The binder covers a patch of 3-deoxy-manno-octulosonate cytidylyltransferase where largely nonpolar strand residues meet the end of a helix, the loop after it and the enzyme's N-terminus. All structures and binding effects described here are computed, not measured.

Target sequence: MPSLVLIPARLGSTRLPGKPLADIAGAPMIVHVLRRALESGVGPVAVAADSPEIVAAVEREGGTAILTRHDHASGSDRIYEALEKIDPDRLYDRIVNVQGDLPTVDPSIIRQAVELLDDPEVDLGTLGAVIRRPSEITDPNVVKLVGTGEGLRRRALYFTRATAPWGEGELIHHIGLYVWRRAALARFVRLPPSTLEKRERLEQLRALEAGMRIDAALVDDVPLGVDTEHDLERARDILKARPL

Starting design, a 68-residue minibinder: SLANFWEHQGMDMVKVALKEGKITKKTAKKARKRVRKLMRKNPKASLKKYRKIARKTRRFIEKLIAQN

Modelled complex:
């Protein structure tokens, strides 16, 4: 069965007001994310929006958007509301959460994440990249994925803002893109924030603490996330050669 | 648009049925044509109305599978 891609977007942003609607090469940022998700070919795509302005912008460009409550605590809660509204008959068992601030995301990494769920024991798929920049090693904003396995696949054992694991070897930069087994997402949104989730401020730790299996695919590069004006200019530079 | 989204959903159902051998290639072509027709008759429907159209489309595809 194909996957369903849901892109959570909210209008409020402390560092970049109106962030999903910020112009990049003649289109709103959220539209770039939508286009990249469509290019993945994993399934249909919808934006889960907190506001009518985002819905209008997506629809103006021919995309699909679903209005959701503005007061959701997380993107996971927002996409679950959208999921229940747009797929009430439960046709899709694999639910992809692509963050709305990844306008240059490579469609191939979306496919790689989805493929992790070909193993029926996997509840949640995600991504990582081997850290090559020394500054990332100790940066608490770079989440480290501690995993077991070889090659380009890991089973996640922990996530932390600390430098981990200890010793010689690769460190893995976690990429916050997720593919949920539908039942796992349904359970996850009903669970309260967990002890380690609160300590680390890492939402995915709720899934681990609940006993869910998380696997990750290793990809070459971390996608540019847009949070600041500087990030936005970087995204504009990258996308200037892509006509709308 | 919701119409494009649920047209895609109908196409996914046909693709799966064909891949699983539940319908023929000829039947799949007919089914895809009907999915496009049903969705395009209602280009500006509300979410509630599109849910009804989507169920109608799913039931049509299920009938084709049962006839096979």
């Amino acid at each position: 069965m194909p996957s369903l891609v849901l892109i959570p977007a909210r209008l409020g942003s402390t560092r970049l007001p109106g962030k999903p609607l910020a112009d990049i090469a003649g289109a709103p940022m959220i539209v770039h994310v939508l286009r990249r998700a469509l290019e993945s070919g994993v399934g249909p795509v919808a934006v889960a929006a907190d506001s009518p302005e985002i819905v209008a912008a997506v629809e103006r460009e021919g995309g699909t958007a679903i209005l959701t409550r503005h007061d959701h605590a997380s993107g996971s809660d927002r996409i679950y509301e959208a999921l229940e509204k747009i797929d009430p008959d439960r046709l899709y068992d694999r639910i992809v959460n692509v963050q709305g601030d990844l306008p240059t995301v490579d469609p191939s990494i979306i496919r790689q994440a989805v493929e992790l769920l070909d193993d029926p024991e996997v509840d949640l798929g995600t991504l990582g990249a081997v850290i090559r920049r020394p500054s990332e090693i100790t940066d608490p904003n770079v989440v480290k994925l501690v995993g077991t396995g070889e090659g380009l696949r890991r089973r996640a054992l922990y996530f932390t803002r600390a430098t981990a694991p200890w010793g010689e070897g690769e460190l893995i930069h976690h990429i916050g893109l997720y593919v949920w087994r539908r039942a796992a997402l349904a359970r996850f949104v009903r669970l309260p924030p967990s002890t380690l989730e609160k300590r680390e401020r890492l939402e995915q730790l709720r899934a681990l603490e609940a006993g869910m299996r998380i696997d990750a695919a290793l990809v070459d590069d971390v996608p540019l996330g847009v949070d600041t004006e500087h990030d936005l200019e970087r995204a504009r530079d990258i996308l200037k050669a892509r006509p709308l | 648009s919701l119409a494009n989204f649920w047209e895609h959903q109908g196409m996914d159902m046909v693709k799966v049925a064909l891949k699983e051998g539940k319908i023929t290639k000829k039947t799949a072509k007919k089914a895809r044509k009907r999915v496009r027709k049903l969705m395009r008759k209602n280009p500006k429907a509300s979410l509630k109305k599109y849910r009804k159209i989507a169920r109608k489309t799913r039931r049509f595809i299920e009938k084709l599978i049962a006839q096979n």

The binder's first helix lies across target Pro44, Ile86 and Tyr92, while its third helix reaches Lys85, Pro88 and Asp89. Every mutation is in the binder, and each variant is built on and compared with the current lead, initially the starting design.

## Variant 1: Leu2 and Asp12

Mutating leucine 2 to valine and aspartate 12 to leucine is predicted to weaken binding. Leu2 only grazes target Thr64, Ile66 and Ile86, while Asp12 rests against target Pro2 and hydrogen-bonds to Tyr92. Leucine cannot make that bond, but the variant has no reliable docked structure and the two effects cannot be separated.

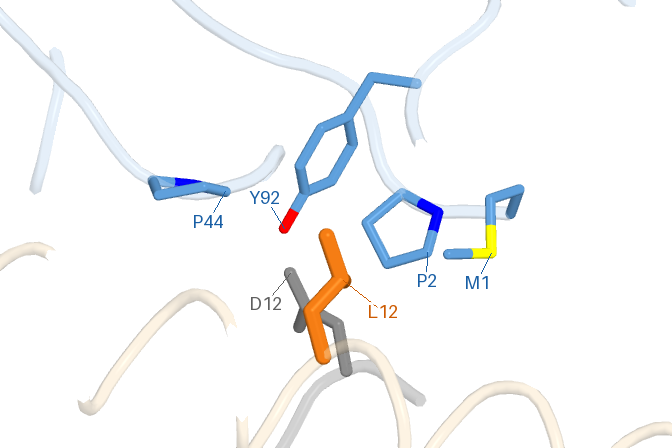
Aspartate 12 to leucine, overlaid on the earlier pose, with the old side chain gray, the new one orange and target Met1, Pro2, Pro44 and Tyr92 blue. Only one of the repeated predictions is pictured each time, with dashes for its possible hydrogen bonds; the text goes by what most predictions agree on, which may be fewer bonds.

## Variant 2: Arg51

With arginine 51 to alanine, the design is predicted to bind worse. Arg51, in helix 3, lies against target Lys85 and Pro88 and hydrogen-bonds to the Lys85 backbone. Those contacts may matter in this background, although the variant's placement is too uncertain to tell.

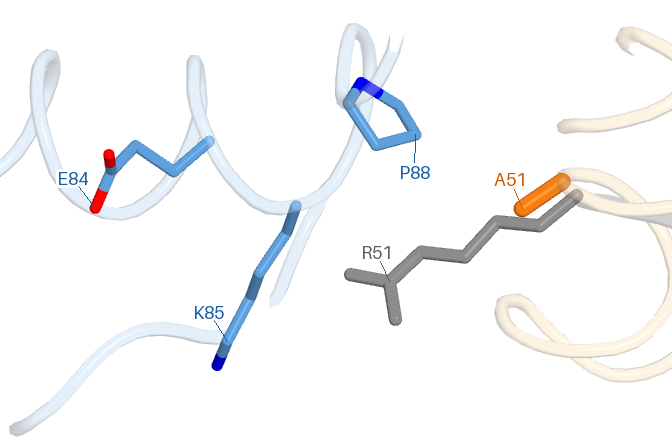
Arginine 51 to alanine, beside target Glu84, Lys85 and Pro88.

## Variant 3: His8

Histidine 8 to glutamine is predicted to strengthen binding, making this the current lead. In helix 1, histidine touches target Gly43 and Pro44. Glutamine keeps only Pro44, while binder Met13 gains contact with target Met1, so the benefit may come from how the helix settles.

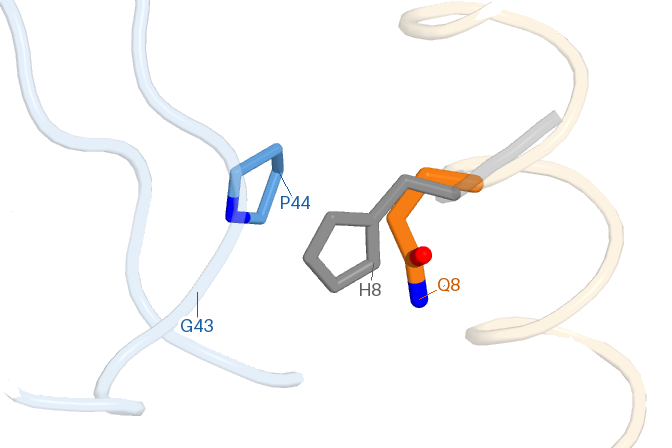
Histidine 8 to glutamine, beside target Gly43 and Pro44.

## Variant 4: Ser1 and Phe5

Combining serine 1 to threonine with phenylalanine 5 to tryptophan is expected to give a far weaker binder. Ser1 hydrogen-bonds through its backbone to target Gly62, Gly63 and Thr64. Phe5 nestles among target Leu4, Pro44, Thr64 and Ile86. Tryptophan may be too bulky there, but no dependable complex emerges and either mutation could contribute.

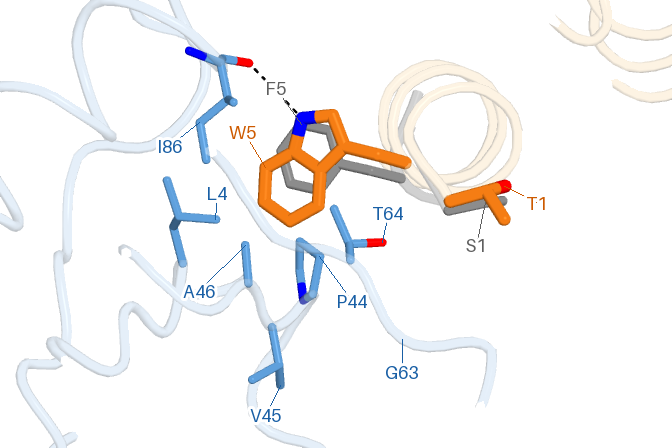
Serine 1 to threonine and phenylalanine 5 to tryptophan, near target Leu4, Pro44, Gly63, Thr64 and Ile86.

## Variant 5: Phe5

On its own, phenylalanine 5 to isoleucine is predicted to weaken binding greatly, and the binder cannot be placed with confidence. Isoleucine is still hydrophobic, which suggests that the patch around target Leu4 and Ile86 also needs the reach and flat shape of the phenyl ring.

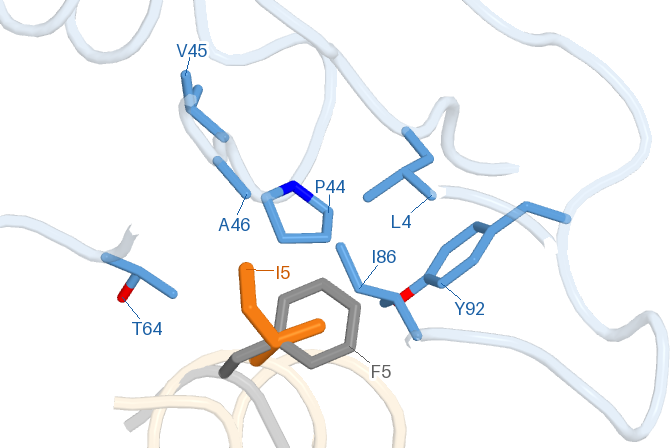
Phenylalanine 5 to isoleucine, among target Leu4, Pro44, Thr64 and Ile86.

## Variant 6: Gln8 and Asp12

The variant carrying glutamine 8 to isoleucine and aspartate 12 to methionine is predicted to bind far worse. In the current lead, Gln8 touches target Pro44, and Asp12 touches target Met1 and Pro2 while bonding to Tyr92. The new contacts are uncertain. Losing the hydrogen bond is a plausible cost, though neither mutation is isolated.

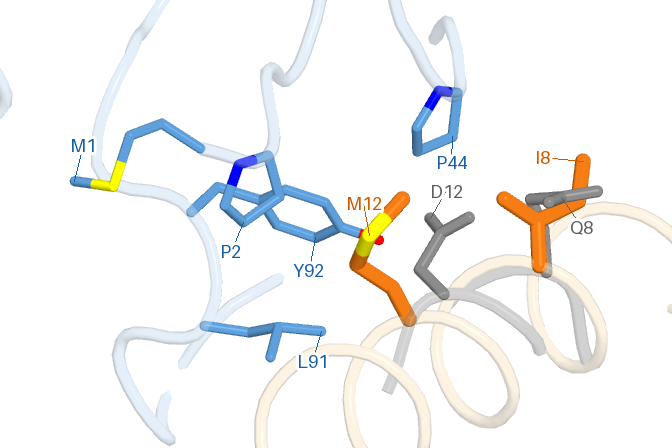
Glutamine 8 to isoleucine and aspartate 12 to methionine, near target Pro2, Pro44 and Tyr92.

## Variant 7: Arg34

Arginine 34 to phenylalanine is expected to give a stronger binder and is carried forward. Neither side chain at this helix 2 position makes lasting contact with the target, so the interface does not explain the gain.

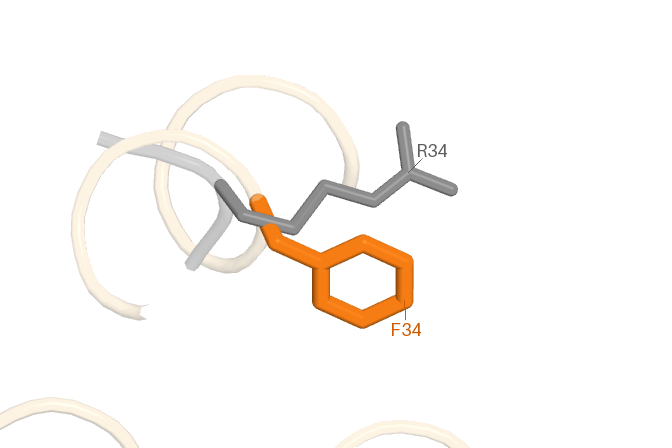
Arginine 34 to phenylalanine, with no target residue close enough to draw.

## Variant 8: Arg55

Arginine 55 to histidine leaves predicted binding about the same and is not kept. Both residues merely brush target Asp89 from helix 3, so there seems little to gain or lose in this background.

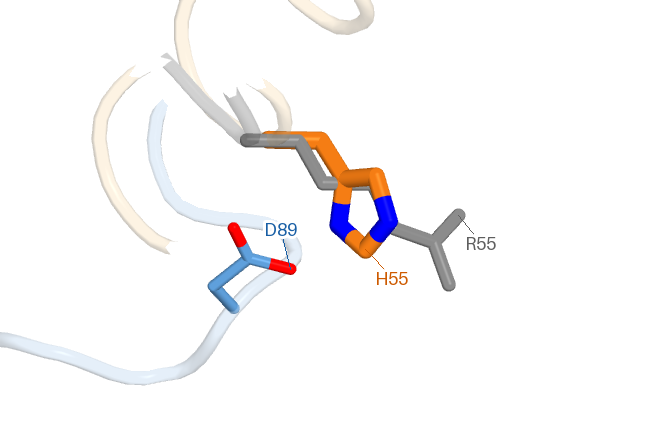
Arginine 55 to histidine, beside target Asp89.

## Variant 9: Arg51

Changing arginine 51 to phenylalanine is predicted to weaken binding sharply. Arg51 leans on target Pro88 in the current lead. A rigid, bulky ring may fit poorly against that loop, but there is no trustworthy structure to confirm it.

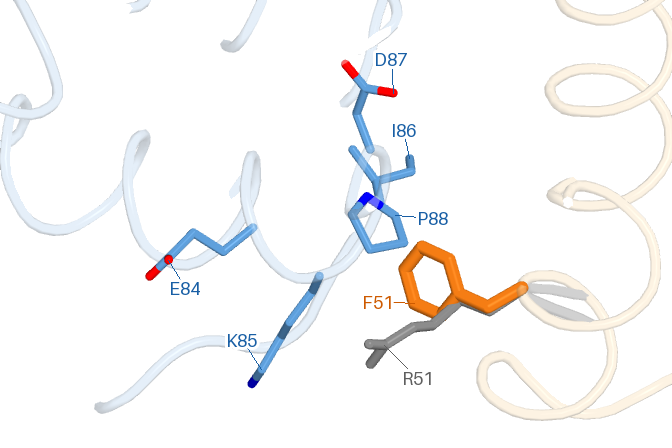
Arginine 51 to phenylalanine, overlaid on the earlier pose near target Lys85, Ile86 and Pro88.

## Variant 10: Gln9

With glutamine 9 to valine, the design is predicted to bind far better and becomes the current lead. Glutamine touches target Leu91 and Tyr92, whereas valine touches only Tyr92. Nearby, binder Phe5 gains target Val45 and Ala46, and binder Gln8 picks up Pro44 again. In helix 3, Leu47 loses target Lys85, and Arg58 loses its packing and salt bridge with target Asp89. A compact nonpolar residue may let helix 1 seat more snugly, outweighing those losses.

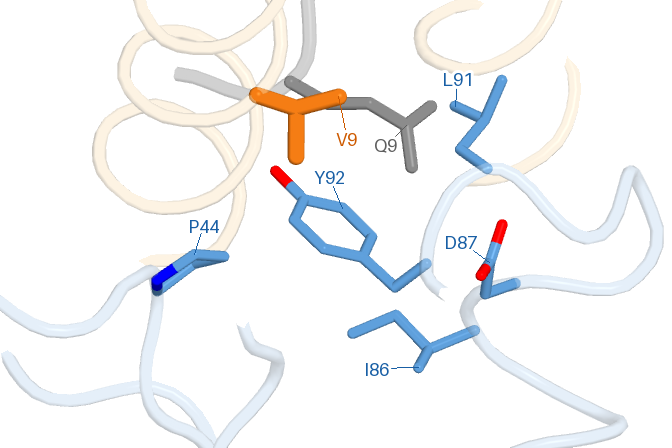
Glutamine 9 to valine, near target Pro44, Ile86, Leu91 and Tyr92.

## Variant 11: Phe5 and Met13

Phenylalanine 5 to leucine, together with methionine 13 to tryptophan, is expected to make a weaker binder. Leu5 keeps target Pro44, Thr64 and Ile86 but loses Leu4, Val45 and Ala46. Trp13 retains target Leu91 and adds Asp89, whose salt bridge passes from binder Arg55 to Arg58. Poorer filling at position 5 is a likely cause, though the tryptophan may share the blame.

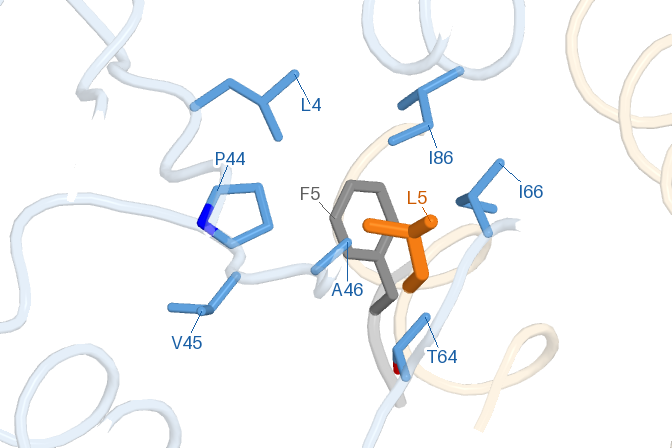
Phenylalanine 5 to leucine, among target Leu4, Pro44, Val45, Ala46 and Ile86.

## Variant 12: Asp12

Aspartate 12 to valine is predicted to weaken binding severely, leaving no well-defined complex. Asp12 sits against target Pro2 and Tyr92 and hydrogen-bonds to the latter. Valine has no polar side-chain group to take over, which probably accounts for the loss.

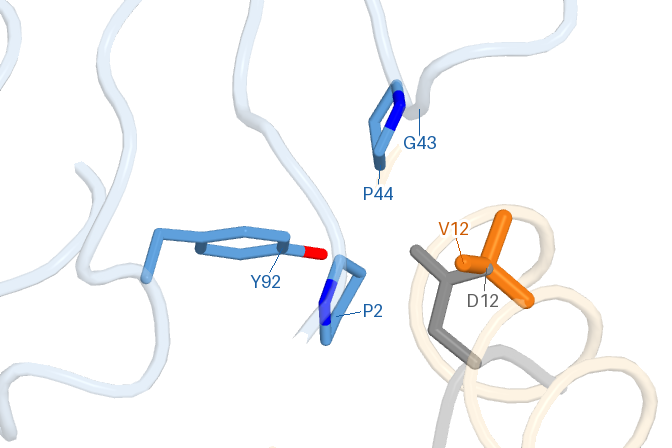
Aspartate 12 to valine, near target Pro2, Pro44 and Tyr92.

## Variant 13: Asp12

With aspartate 12 to leucine alone, the design is predicted to bind far worse. Its position on the target is unresolved, but a longer nonpolar side chain apparently does not make up for the bond to target Tyr92 either.

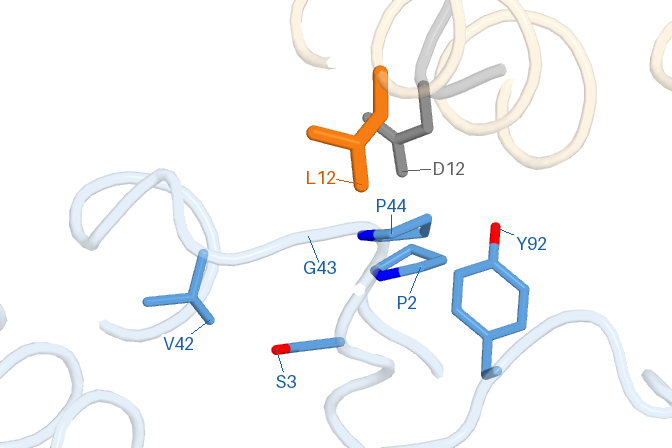
Aspartate 12 to leucine, near target Pro2, Ser3, Pro44 and Tyr92.

## Variant 14: Trp6 and Arg51

Pairing tryptophan 6 to phenylalanine with arginine 51 to alanine is predicted to strengthen binding, and both are carried forward. Phe6 keeps the contact with target Ile86. Ala51 still touches target Pro88 but gives up arginine's salt bridge to Asp89. Binder Leu47 gains target Ile66 and Lys85, and binder Arg58 gains Leu91.

Smaller side chains may let helix 3 settle closer. The same alanine is unfavorable in variant 2, so context matters, but positions 8, 9 and 34 also differ now, and Phe6 cannot take sole credit.

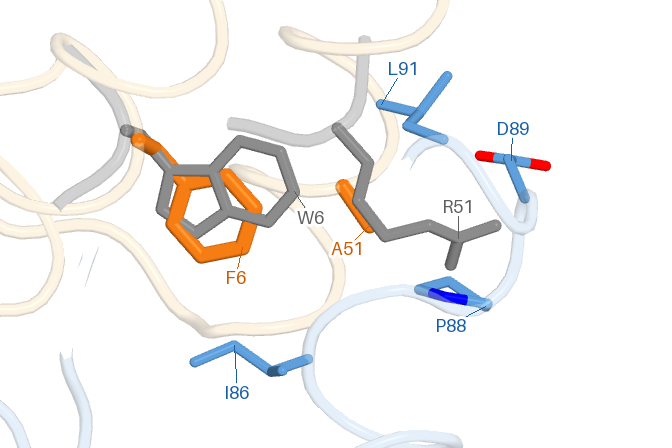
Tryptophan 6 to phenylalanine and arginine 51 to alanine, near target Ile86, Pro88, Asp89 and Leu91.

## Variant 15: Ser1

Serine 1 to valine makes little difference to predicted binding, so the current lead stands. The hydrogen bonds to target Gly62, Gly63 and Thr64 survive, presumably because they use the binder's backbone. Binder Ala51 loses target Pro88 at no evident cost.

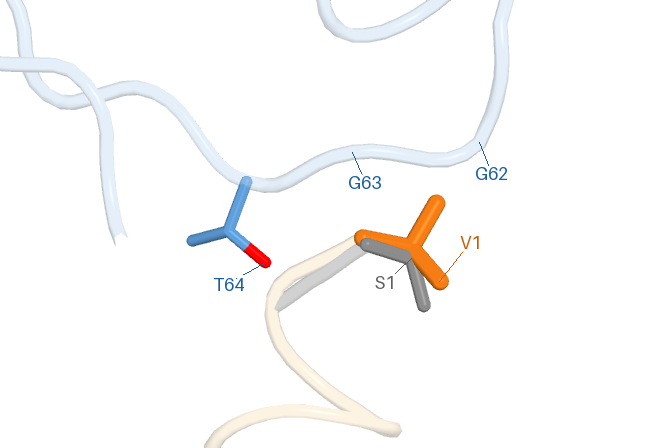
Serine 1 to valine, beside target Gly62, Gly63 and Thr64.

## Variant 16: Asp12

In the current lead, aspartate 12 to leucine is expected to give a much weaker binder. Here the complex can be inspected: leucine still touches target Pro2, but the Tyr92 hydrogen bond is gone. Binder Phe5, Gln8 and Met13 also lose target Ala46, Pro44 and Met1, respectively, suggesting that the bond helps position the whole helix.

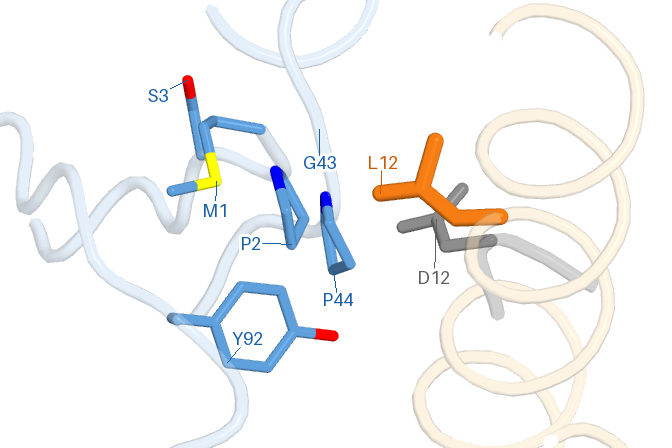
Aspartate 12 to leucine, near target Met1, Pro2, Pro44 and Tyr92.

## Variant 17: Met13

With methionine 13 to glutamine, the design is predicted to bind about as well, and methionine stays. Glutamine keeps target Leu91 but loses Met1. Binder Asp12, Val16 and Glu20 gain packing against target Tyr92, Pro2 and Met1, respectively, which may compensate.

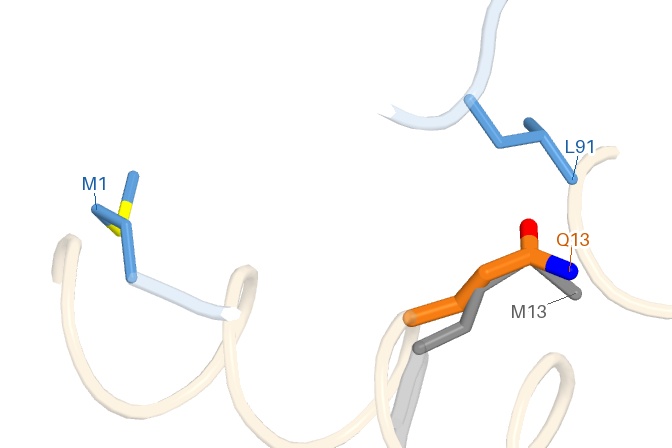
Methionine 13 to glutamine, beside target Met1 and Leu91.

## What this target wants

The best design is variant 14, predicted to bind far better than the start. It carries tryptophan 6 to phenylalanine, histidine 8 to glutamine, glutamine 9 to valine, arginine 34 to phenylalanine and arginine 51 to alanine, and its interface is modelled with confidence.

Final sequence: SLANFFEQVGMDMVKVALKEGKITKKTAKKARKFVRKLMRKNPKASLKKYAKIARKTRRFIEKLIAQN

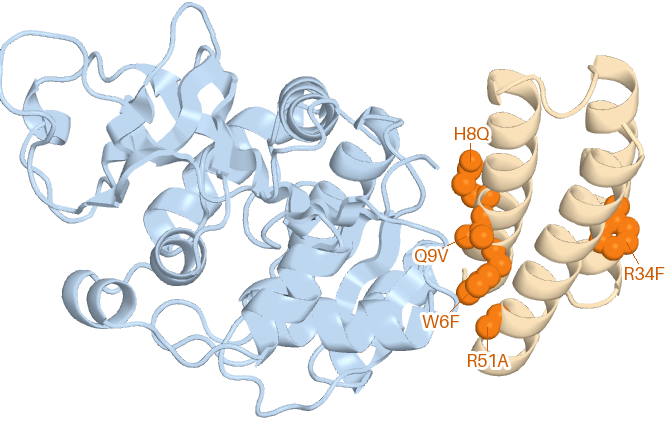
The final complex, with the target pale blue, the binder pale orange and side chains that differ from the start as orange spheres.

The predictions favor an interface carried by binder helix 1. Position 5 calls for phenylalanine, spanning target Leu4, Pro44, Val45, Ala46, Thr64 and Ile86. Position 9 favors compact, nonpolar valine against target Tyr92, and position 12 favors aspartate to hydrogen-bond with that tyrosine. Binder Gln8 and the pairing of Phe6 with Ala51 add support, as does Phe34 for unexplained reasons. Positions 1, 13 and 55 tolerate the single mutations tried.

On these predictions, avoid nonpolar residues at binder position 12, aliphatic replacements and probably tryptophan at position 5, and a bulky ring at position 51.